Scientist: The target is an acetyltransferase, with this sequence: MFNKIIQKIFTKFTTFKANPYHPLVWINGNPKIGKNVVIAGFSEINANHVNVTIGDNCDIASFVSINAADSHKKCLGLSDEIERKDITIGDHVFIGSHCVVKGGANIGNYCVIGAGTIVEGVDIPEYSLVIGNPMIIKKGYYRK

The starting minibinder is: GDEDRRAIREYAELAAEVAKTREERRELLAQIRLRYAYLSGRYLSRRDKALMRGFMAAFEGLI

Modelled complex:
């Protein structure tokens, strides 16, 4: 197991910072990530020049994109700047594989984001199940 | 520059202290190459690519 030395090498020679999660996780910027968070390989957090927070006890599966930036208007010549909106993810949140979390999303505590979901930039109440594209929010699904 | 070359040598030697056998060094290099391949497409600058390529070549020379 070589994860620590690999992280040290990439931290030294690239703009990636050391991360304690997985050697194939990309973290850009300085997101605030709580305790006991698992982030599986091939996932990314794009938090450059924007606030992204993830609470405690979250489980982020593989191939998840938490991306606070949207450059499509700049690409089309409709803006000179990349649009960036904060992302807040609460405590005890599970995010299934192949999800995208868009800028502006505010995911409450104890939510489950089903695999393959595109999470729009809106408020998602605590204890929700969120599935699909377009997403469907089943509020209170996990409340007992 | 000279600082970059010194750092590459130092980190290659550090990696060789962690991976002590030829088989371990081959495995470590393969894991580094896989991560580099993933990142190099759109996440690494030209300078980052040059430094990582320099590291991988130096470490391969220690196998």
């Amino acid at each position: 197991m070589f994860n620590k030395i690999i992280q040290k090498i990439f931290t030294k020679f690239t703009t990636f910072k050391a991360n304690p999660y997985h050697p194939l996780v990309w973290i850009n910027g300085n997101p605030k990530i709580g305790k006991n968070v698992v982030i599986a390989g091939f996932s990314e957090i794009n938090a450059n020049h924007v606030n992204v927070t993830i609470g405690d006890n979250c489980d982020i599966a593989s191939f998840v994109s938490i991306n606070a930036a949207d450059s499509h208007k700049k690409c089309l010549g409709l803006s000179d700047e990349i649009e960036r909106k904060d992302i807040t993810i609460g405590d005890h949140v599970f995010i299934g594989s192949h999800c995208v979390v868009k800028g502006g999303a505010n995911i409450g505590n104890y939510c489950v984001i089903g695999a393959g979901t595109i999470v729009e930039g809106v408020d998602i109440p605590e204890y929700s199940l969120v599935i699909g594209n377009p997403m469907i929010i089943k509020k209170g699904y996990y409340r007992k | 520059g000279d600082e970059d070359r010194r750092a590459i040598r130092e980190y290659a030697e550090l990696a060789a202290e962690v991976a002590k056998t030829r088989e371990e060094r081959r495995e470590l290099l393969a894991q580094i190459r896989l991560r580099y391949a993933y990142l190099s497409g759109r996440y690494l600058s030209r300078r980052d690519k040059a430094l990582m390529r320099g590291f991988m070549a130096a470490f391969e020379g220690l196998i």

All structures and binding effects here are computed, not measured, and may be mistaken.

What happens with R35M in the binder's second helix, together with M52W in its third?

Colleague: Predicted binding is reduced. In the parent sequence, R35 lies against target I6, F10, P23 and L24, and M52 against target I9, F10, F13 and T14. The variant has no reliable bound arrangement. Tryptophan may be too bulky there, but neither change is tested alone, and both are dropped.

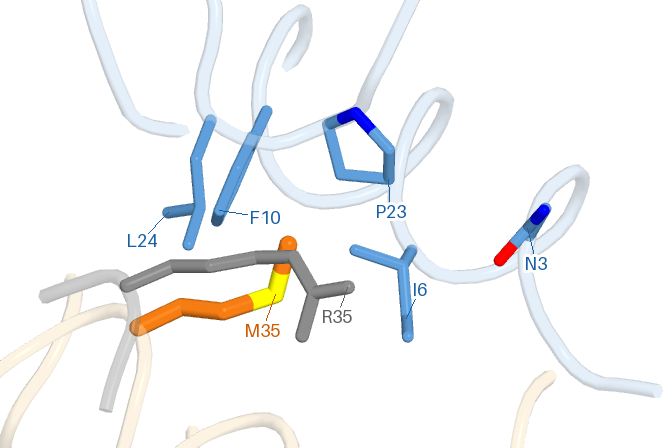
R35M near target I6, F10, P23 and L24, with the old side chain gray, the new one orange and target residues blue. Each close-up shows one of several predicted models, with close polar atoms joined by dashes; the text goes by what most predictions agree on, which may be fewer bonds.

Scientist: What about Y38W, in the second helix?

Colleague: Predicted binding is essentially unchanged. Either ring rests on target F42, and the larger one finds no new partner. The parent sequence keeps Y38.

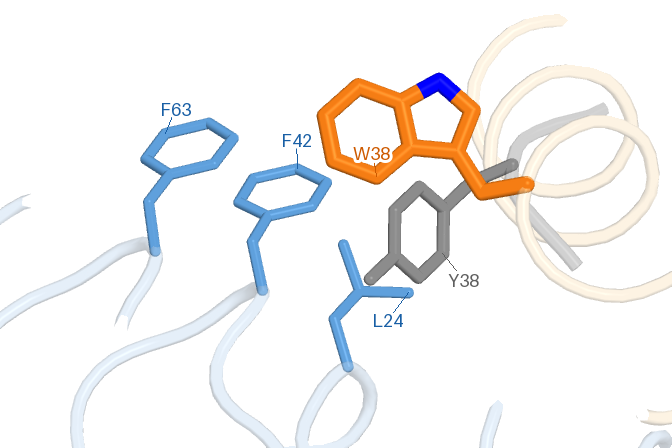
Y38W with target L24, F42 and F63.

Scientist: And R35Y?

Colleague: That gives a predicted gain. Tyrosine keeps arginine's contacts with target I6, F10, P23 and L24 and adds a hydrogen bond to the P23 backbone. An uncharged ring plausibly suits this nonpolar patch better. Elsewhere, binder L14 reaches target K8, binder L39 trades target F16 for W26, and binder D48 loses its bond to the target T15 backbone. R35Y is carried forward.

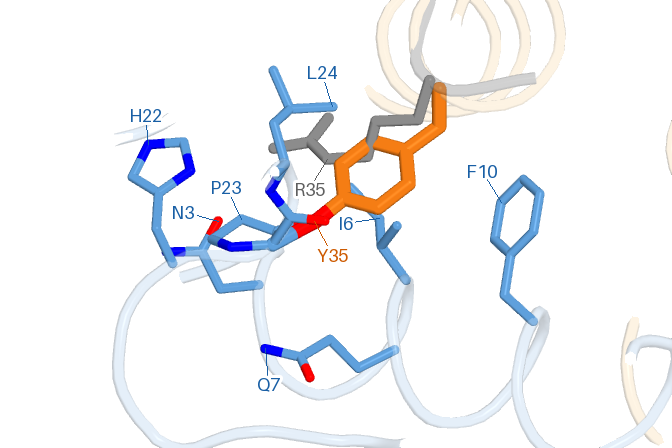
R35Y among target I6, F10, H22, P23 and L24.

Scientist: How does Y43R fare, in the loop after the second helix?

Colleague: Predicted affinity stays about level. Arginine still leans on target W26 but lacks tyrosine's hydrogen bond to target E44, which suggests that bond is dispensable here. The change is not kept.

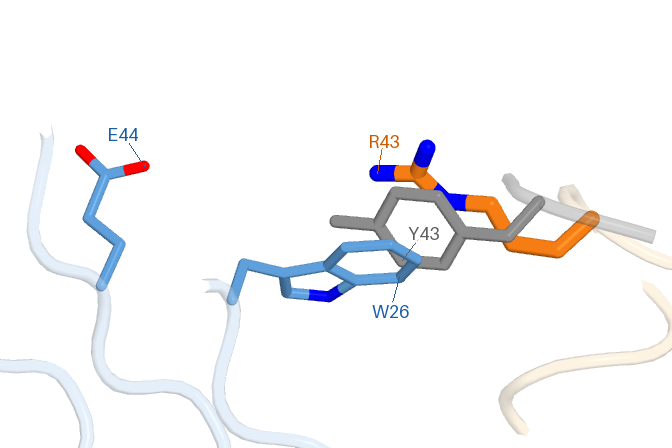
Y43R beside target W26 and E44.

Scientist: What does I32Q do in the second helix?

Colleague: It causes a large predicted loss. Isoleucine sits against target F10, whereas the glutamine variant cannot be placed on the target with confidence. Burying a polar amide against phenylalanine is probably costly, since it gives up water without gaining a bonding partner. I32 stays.

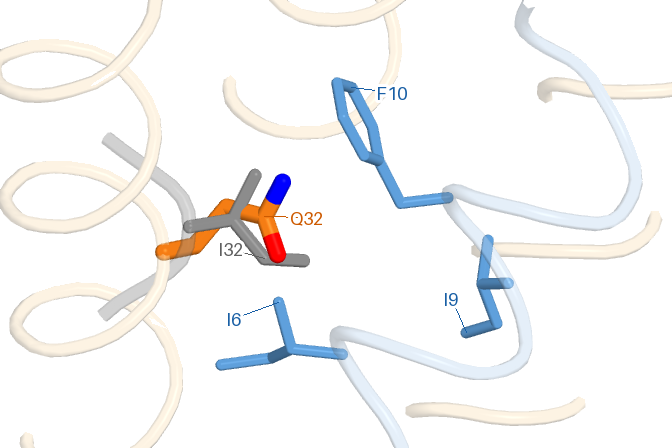
I32Q with target I6, I9 and F10.

Scientist: And I8V, in the first helix?

Colleague: It is predicted to make little difference. Valine is a carbon shorter but still reaches target F13, as isoleucine does. The parent sequence stands.

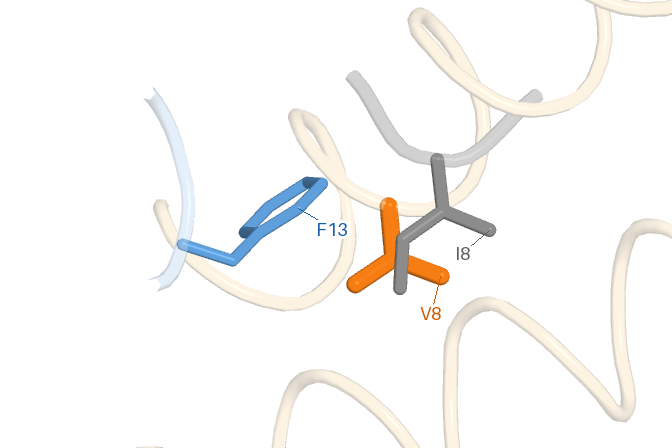
I8V next to target F13.

Scientist: What about I8L?

Colleague: Predicted binding is again about the same, and I8 remains. Leucine also meets target F13, so the position seems to accept various aliphatic shapes. Binder Y35 loses its hydrogen bond to the target P23 backbone without evident cost, hinting that its ring matters more than that bond.

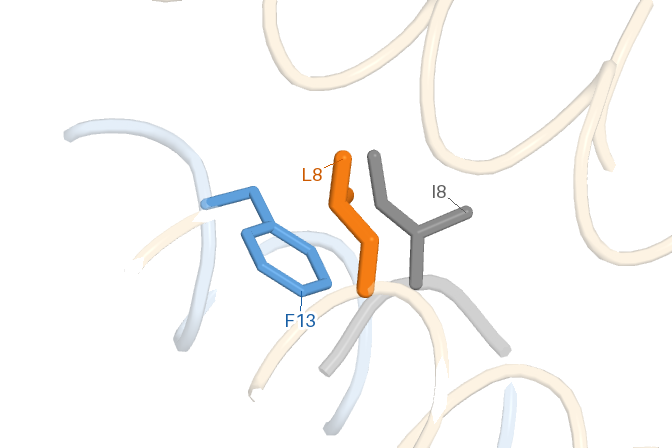
I8L next to target F13.

Scientist: Suppose L28A in the second helix is paired with D48R in the third?

Colleague: That variant is expected to be a weaker binder, and is set aside. In the parent sequence, L28 covers target F2, I5 and I6, while D48 touches target T14. The new contacts are too uncertain to read. Alanine could leave a hydrophobic gap, but its effect cannot be separated from the charge reversal.

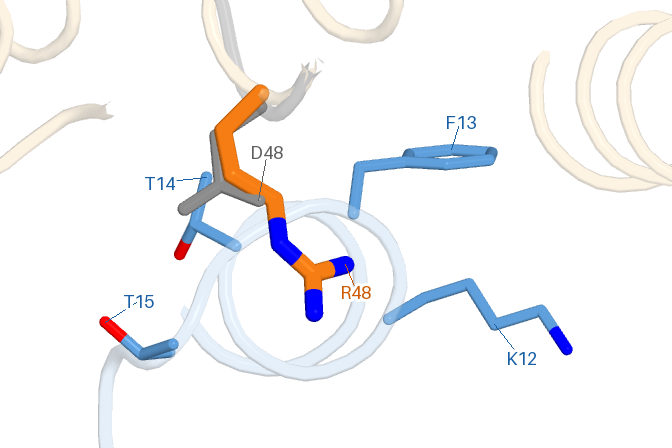
D48R with target K12, F13, T14 and T15.

Scientist: How about Y38F?

Colleague: The prediction is roughly neutral. Phenylalanine keeps the contact with target F42 and also touches target L24. Tyrosine, tryptophan and phenylalanine all seem to serve here, and Y38 is retained.

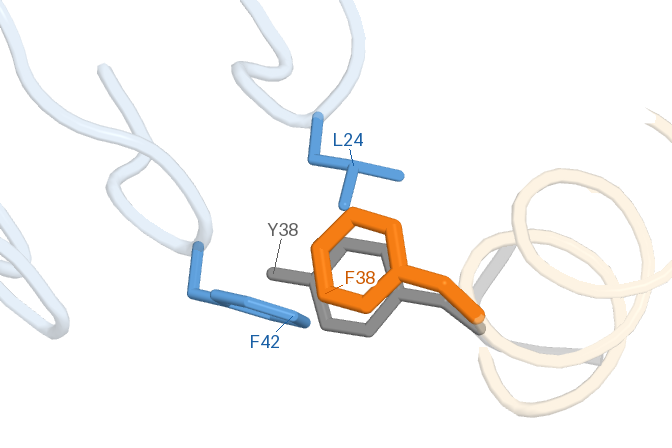
Y38F beside target L24 and F42.

Scientist: What follows from L14G in the first helix, with F55A in the third?

Colleague: Predicted affinity decreases sharply, so neither is kept. Binder L14 normally meets target I5 and K8, and binder F55 meets target I9 and F13. The variant yields no trustworthy complex. Both changes remove nonpolar surface, and glycine can also destabilize a helix, so either or both could be responsible.

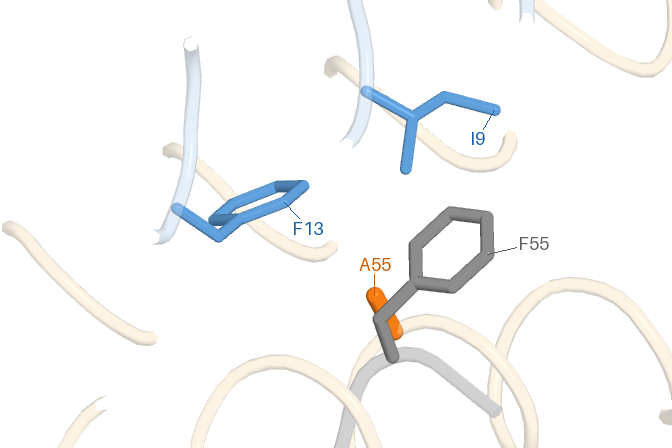
F55A with target I9 and F13.

Scientist: And L39Y, toward the end of the second helix?

Colleague: It is predicted to boost binding greatly. Leucine touches target F10 and W26. Tyrosine lies against target F16, L24 and W26 and hydrogen bonds to the target P23 backbone. Binder Y35 gives up its own bond to that backbone, and binder Y36 loses contact with target F10. The longer aromatic side chain probably fills this site better while placing its hydroxyl by a polar partner. L39Y joins the parent sequence.

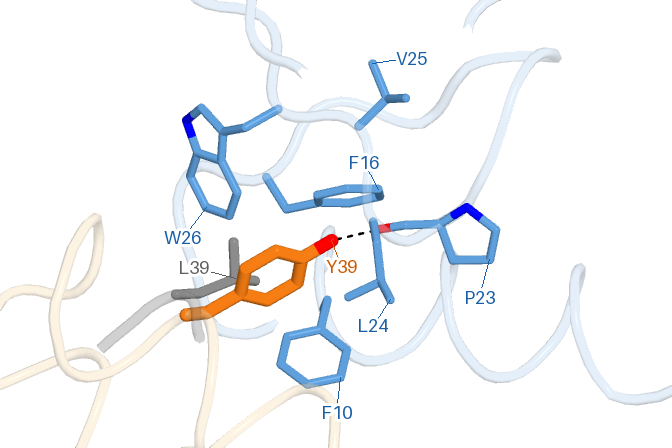
L39Y among target F10, F16, P23, L24, V25 and W26.

Scientist: What about E27K in the second helix, plus Y43F?

Colleague: Together they bring a predicted loss and are discarded. Binder E27 rests against target F2, which lysine only grazes. Phenylalanine at 43 retains target W26 but has no hydroxyl for target E44. Y43R gives up that bond harmlessly in an earlier parent sequence, so the missing bond need not be the cause.

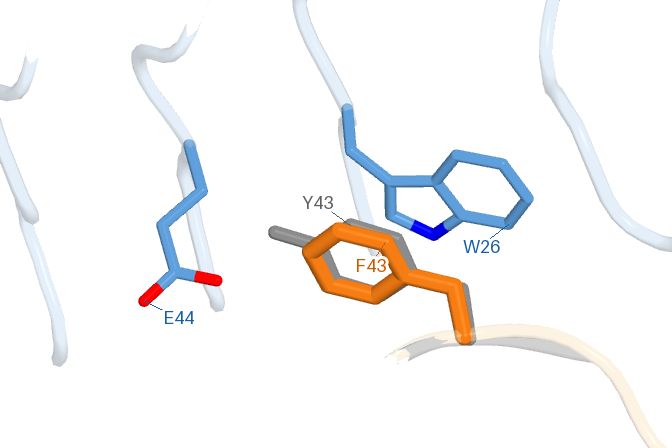
Y43F beside target W26 and E44.

Scientist: How do Y38F and Y39Q do together?

Colleague: Predicted binding is greatly reduced. Binder F38 now just brushes target L24, where Y38 lies on target F42. Binder Q39 touches target F10 and W26, but loses F16, L24 and the P23 backbone bond. Since Y38F alone is neutral in an earlier parent sequence, removing the ring at 39 is the likelier cause, though this variant does not isolate it. Both tyrosines stay.

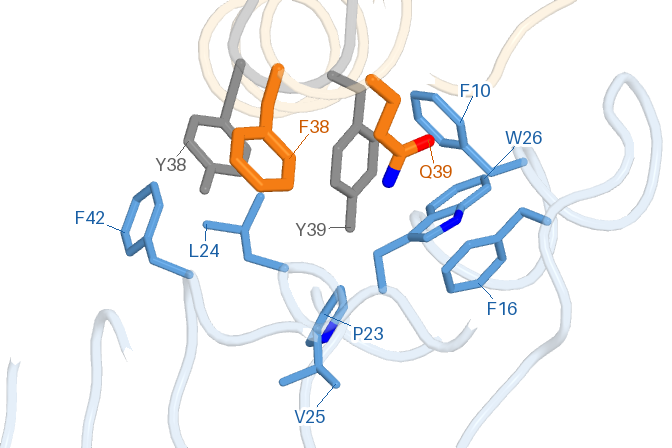
Y39Q and Y38F with target F10, F16, P23, L24, W26 and F42.

Scientist: What does D48E do?

Colleague: It is predicted to diminish binding. Glutamate keeps the contact with target T14 and adds hydrogen bonds to the backbone and side chain of target T15, while binder Y36 regains target F10. These contacts do not explain the result, and extra modelled bonds are no guarantee of a gain. D48 remains.

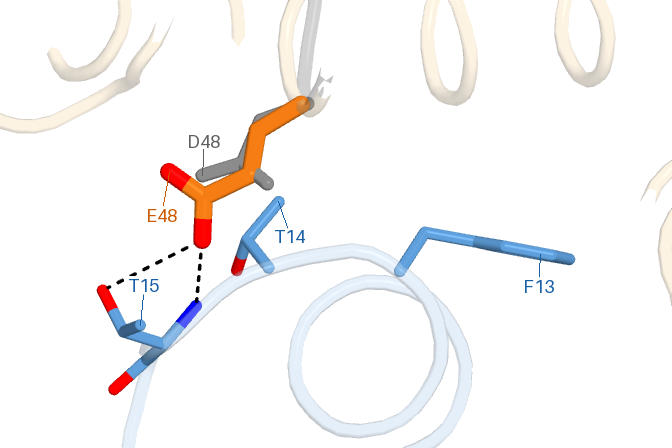
D48E near target F13, T14 and T15.

Scientist: And F55V?

Colleague: Predicted affinity decreases. Phenylalanine spans I9 and F13, a turn apart on the target helix, whereas valine reaches only F13. Being hydrophobic seems insufficient without the reach, so F55 is retained.

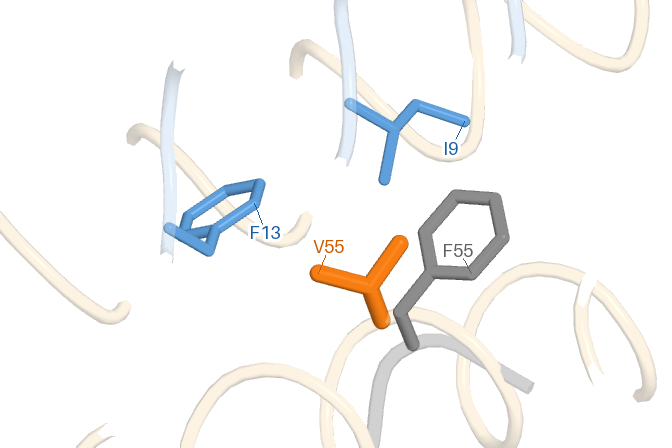
F55V with target I9 and F13.

Scientist: What happens with Y43R and L44F, neighbors in the binder's loop?

Colleague: This variant is expected to be a stronger binder. Arginine stays on target W26 and replaces tyrosine's hydrogen bond to target E44 with a salt bridge. Phenylalanine touches target T14 and W26, as leucine does, and binder Y39 gains packing against target P23. Charge pairing and a broader ring may both help. Y43R alone is neutral in an earlier parent sequence and L44F is untested alone, so the credit belongs to the pair. Both are carried forward.

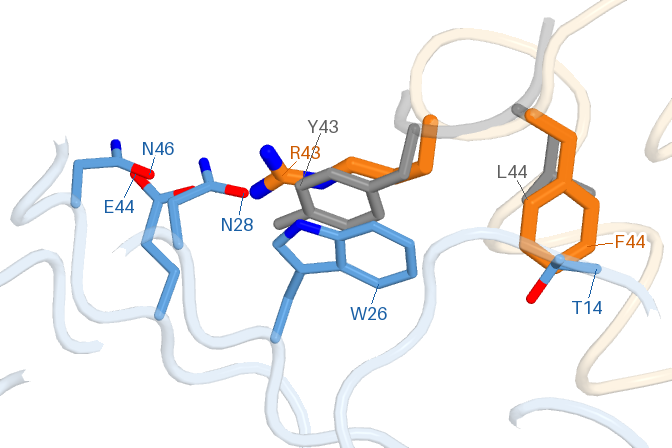
Y43R and L44F with target T14, W26, N28 and E44.

Scientist: What about F44R in that loop?

Colleague: The predicted loss is large. Binder F44 lies on target T14 and W26, but arginine finds no lasting partner. Binder Y39 also loses its packing on target P23 and L24 and a bond to the target V25 backbone. Binder I32 gains contact with target F10, and binder R42 forms a salt bridge to target E44, apparently without compensating. The ring may help seat this whole region, and F44 stays.

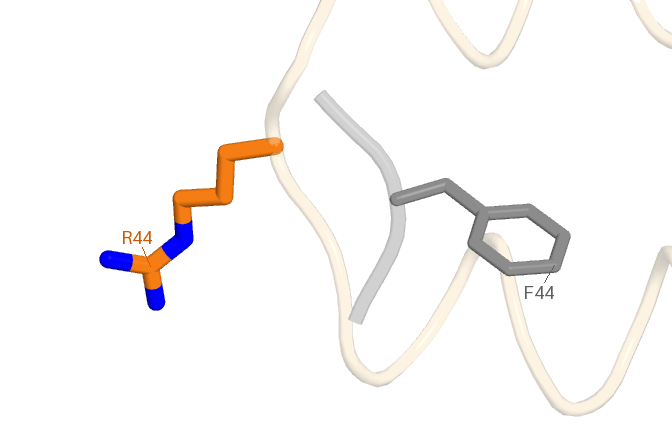
F44R, with the old binder laid onto the new pose and no target residue near enough to draw.

Scientist: How does L28F fare?

Colleague: Predicted binding is improved. Phenylalanine keeps leucine's contacts with target F2, I5 and I6 and extends to I9. Binder Q31 now touches target F2 and hydrogen bonds to target N3, and binder I32 reaches target I9, although binder E27 leaves target F2. A larger ring seems to cover this nonpolar face of the target helix more fully. L28F enters the parent sequence.

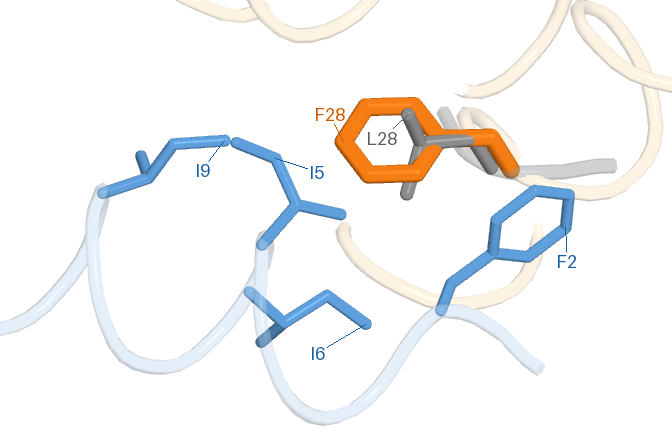
L28F among target F2, I5, I6 and I9.

Scientist: And F44D?

Colleague: Predicted affinity decreases steeply. In the parent sequence, F44 nestles against target F10, T14 and W26, while the aspartate variant has no dependable placement. With arginine also faring badly, the likely lesson is that neither charge can replace nonpolar bulk here. The change is rejected.

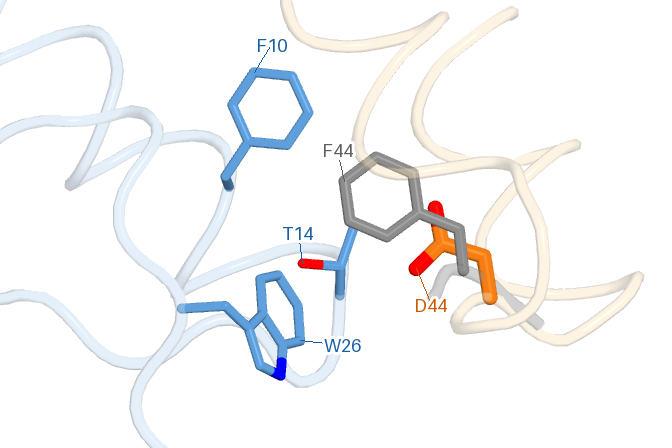
F44D with target F10, T14 and W26.

Scientist: Which design comes out best overall?

Colleague: The one carrying L28F, R35Y, L39Y, Y43R and L44F. It is expected to be a far stronger binder than the start, and its interface is modelled with confidence. Its sequence is: GDEDRRAIREYAELAAEVAKTREERREFLAQIRLYYAYYSGRRFSRRDKALMRGFMAAFEGLI

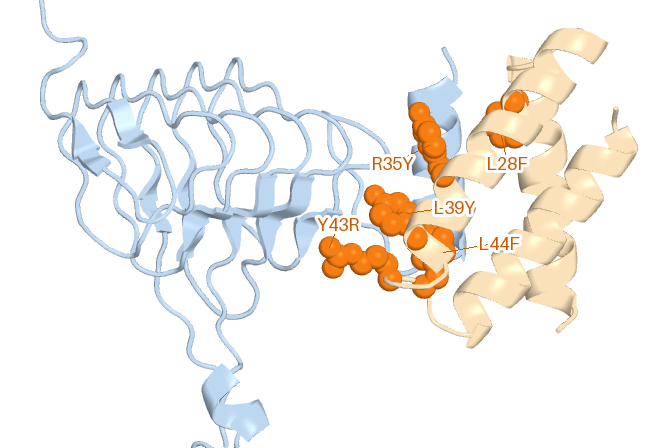
The whole final complex, with the target pale blue, the binder pale orange and side chains that differ from the start as orange spheres.

Scientist: So what does this target want from a binder?

Colleague: The predictions favor broad hydrophobic coverage of the target helix from F2 to F13. On the binder, that means phenylalanine at 28 and 55 and a nonpolar residue such as isoleucine at 32, with Y11, L14 and M52 lining the same helix. They favor tyrosines at binder 35 and 39 against the target patch around F10, P23, L24 and W26, with 39 giving the largest predicted gain. In the binder's loop, they favor F44 against target T14 and W26, paired with R43 facing target E44.

Binder position 8 tolerates other aliphatic residues, and 38 other aromatic ones. The predictions argue against a polar residue at 32, either charge at 44 and a smaller side chain at 55, and probably against losing the ring at 39. Throughout, they reward well-fitted nonpolar packing more consistently than added hydrogen bonds.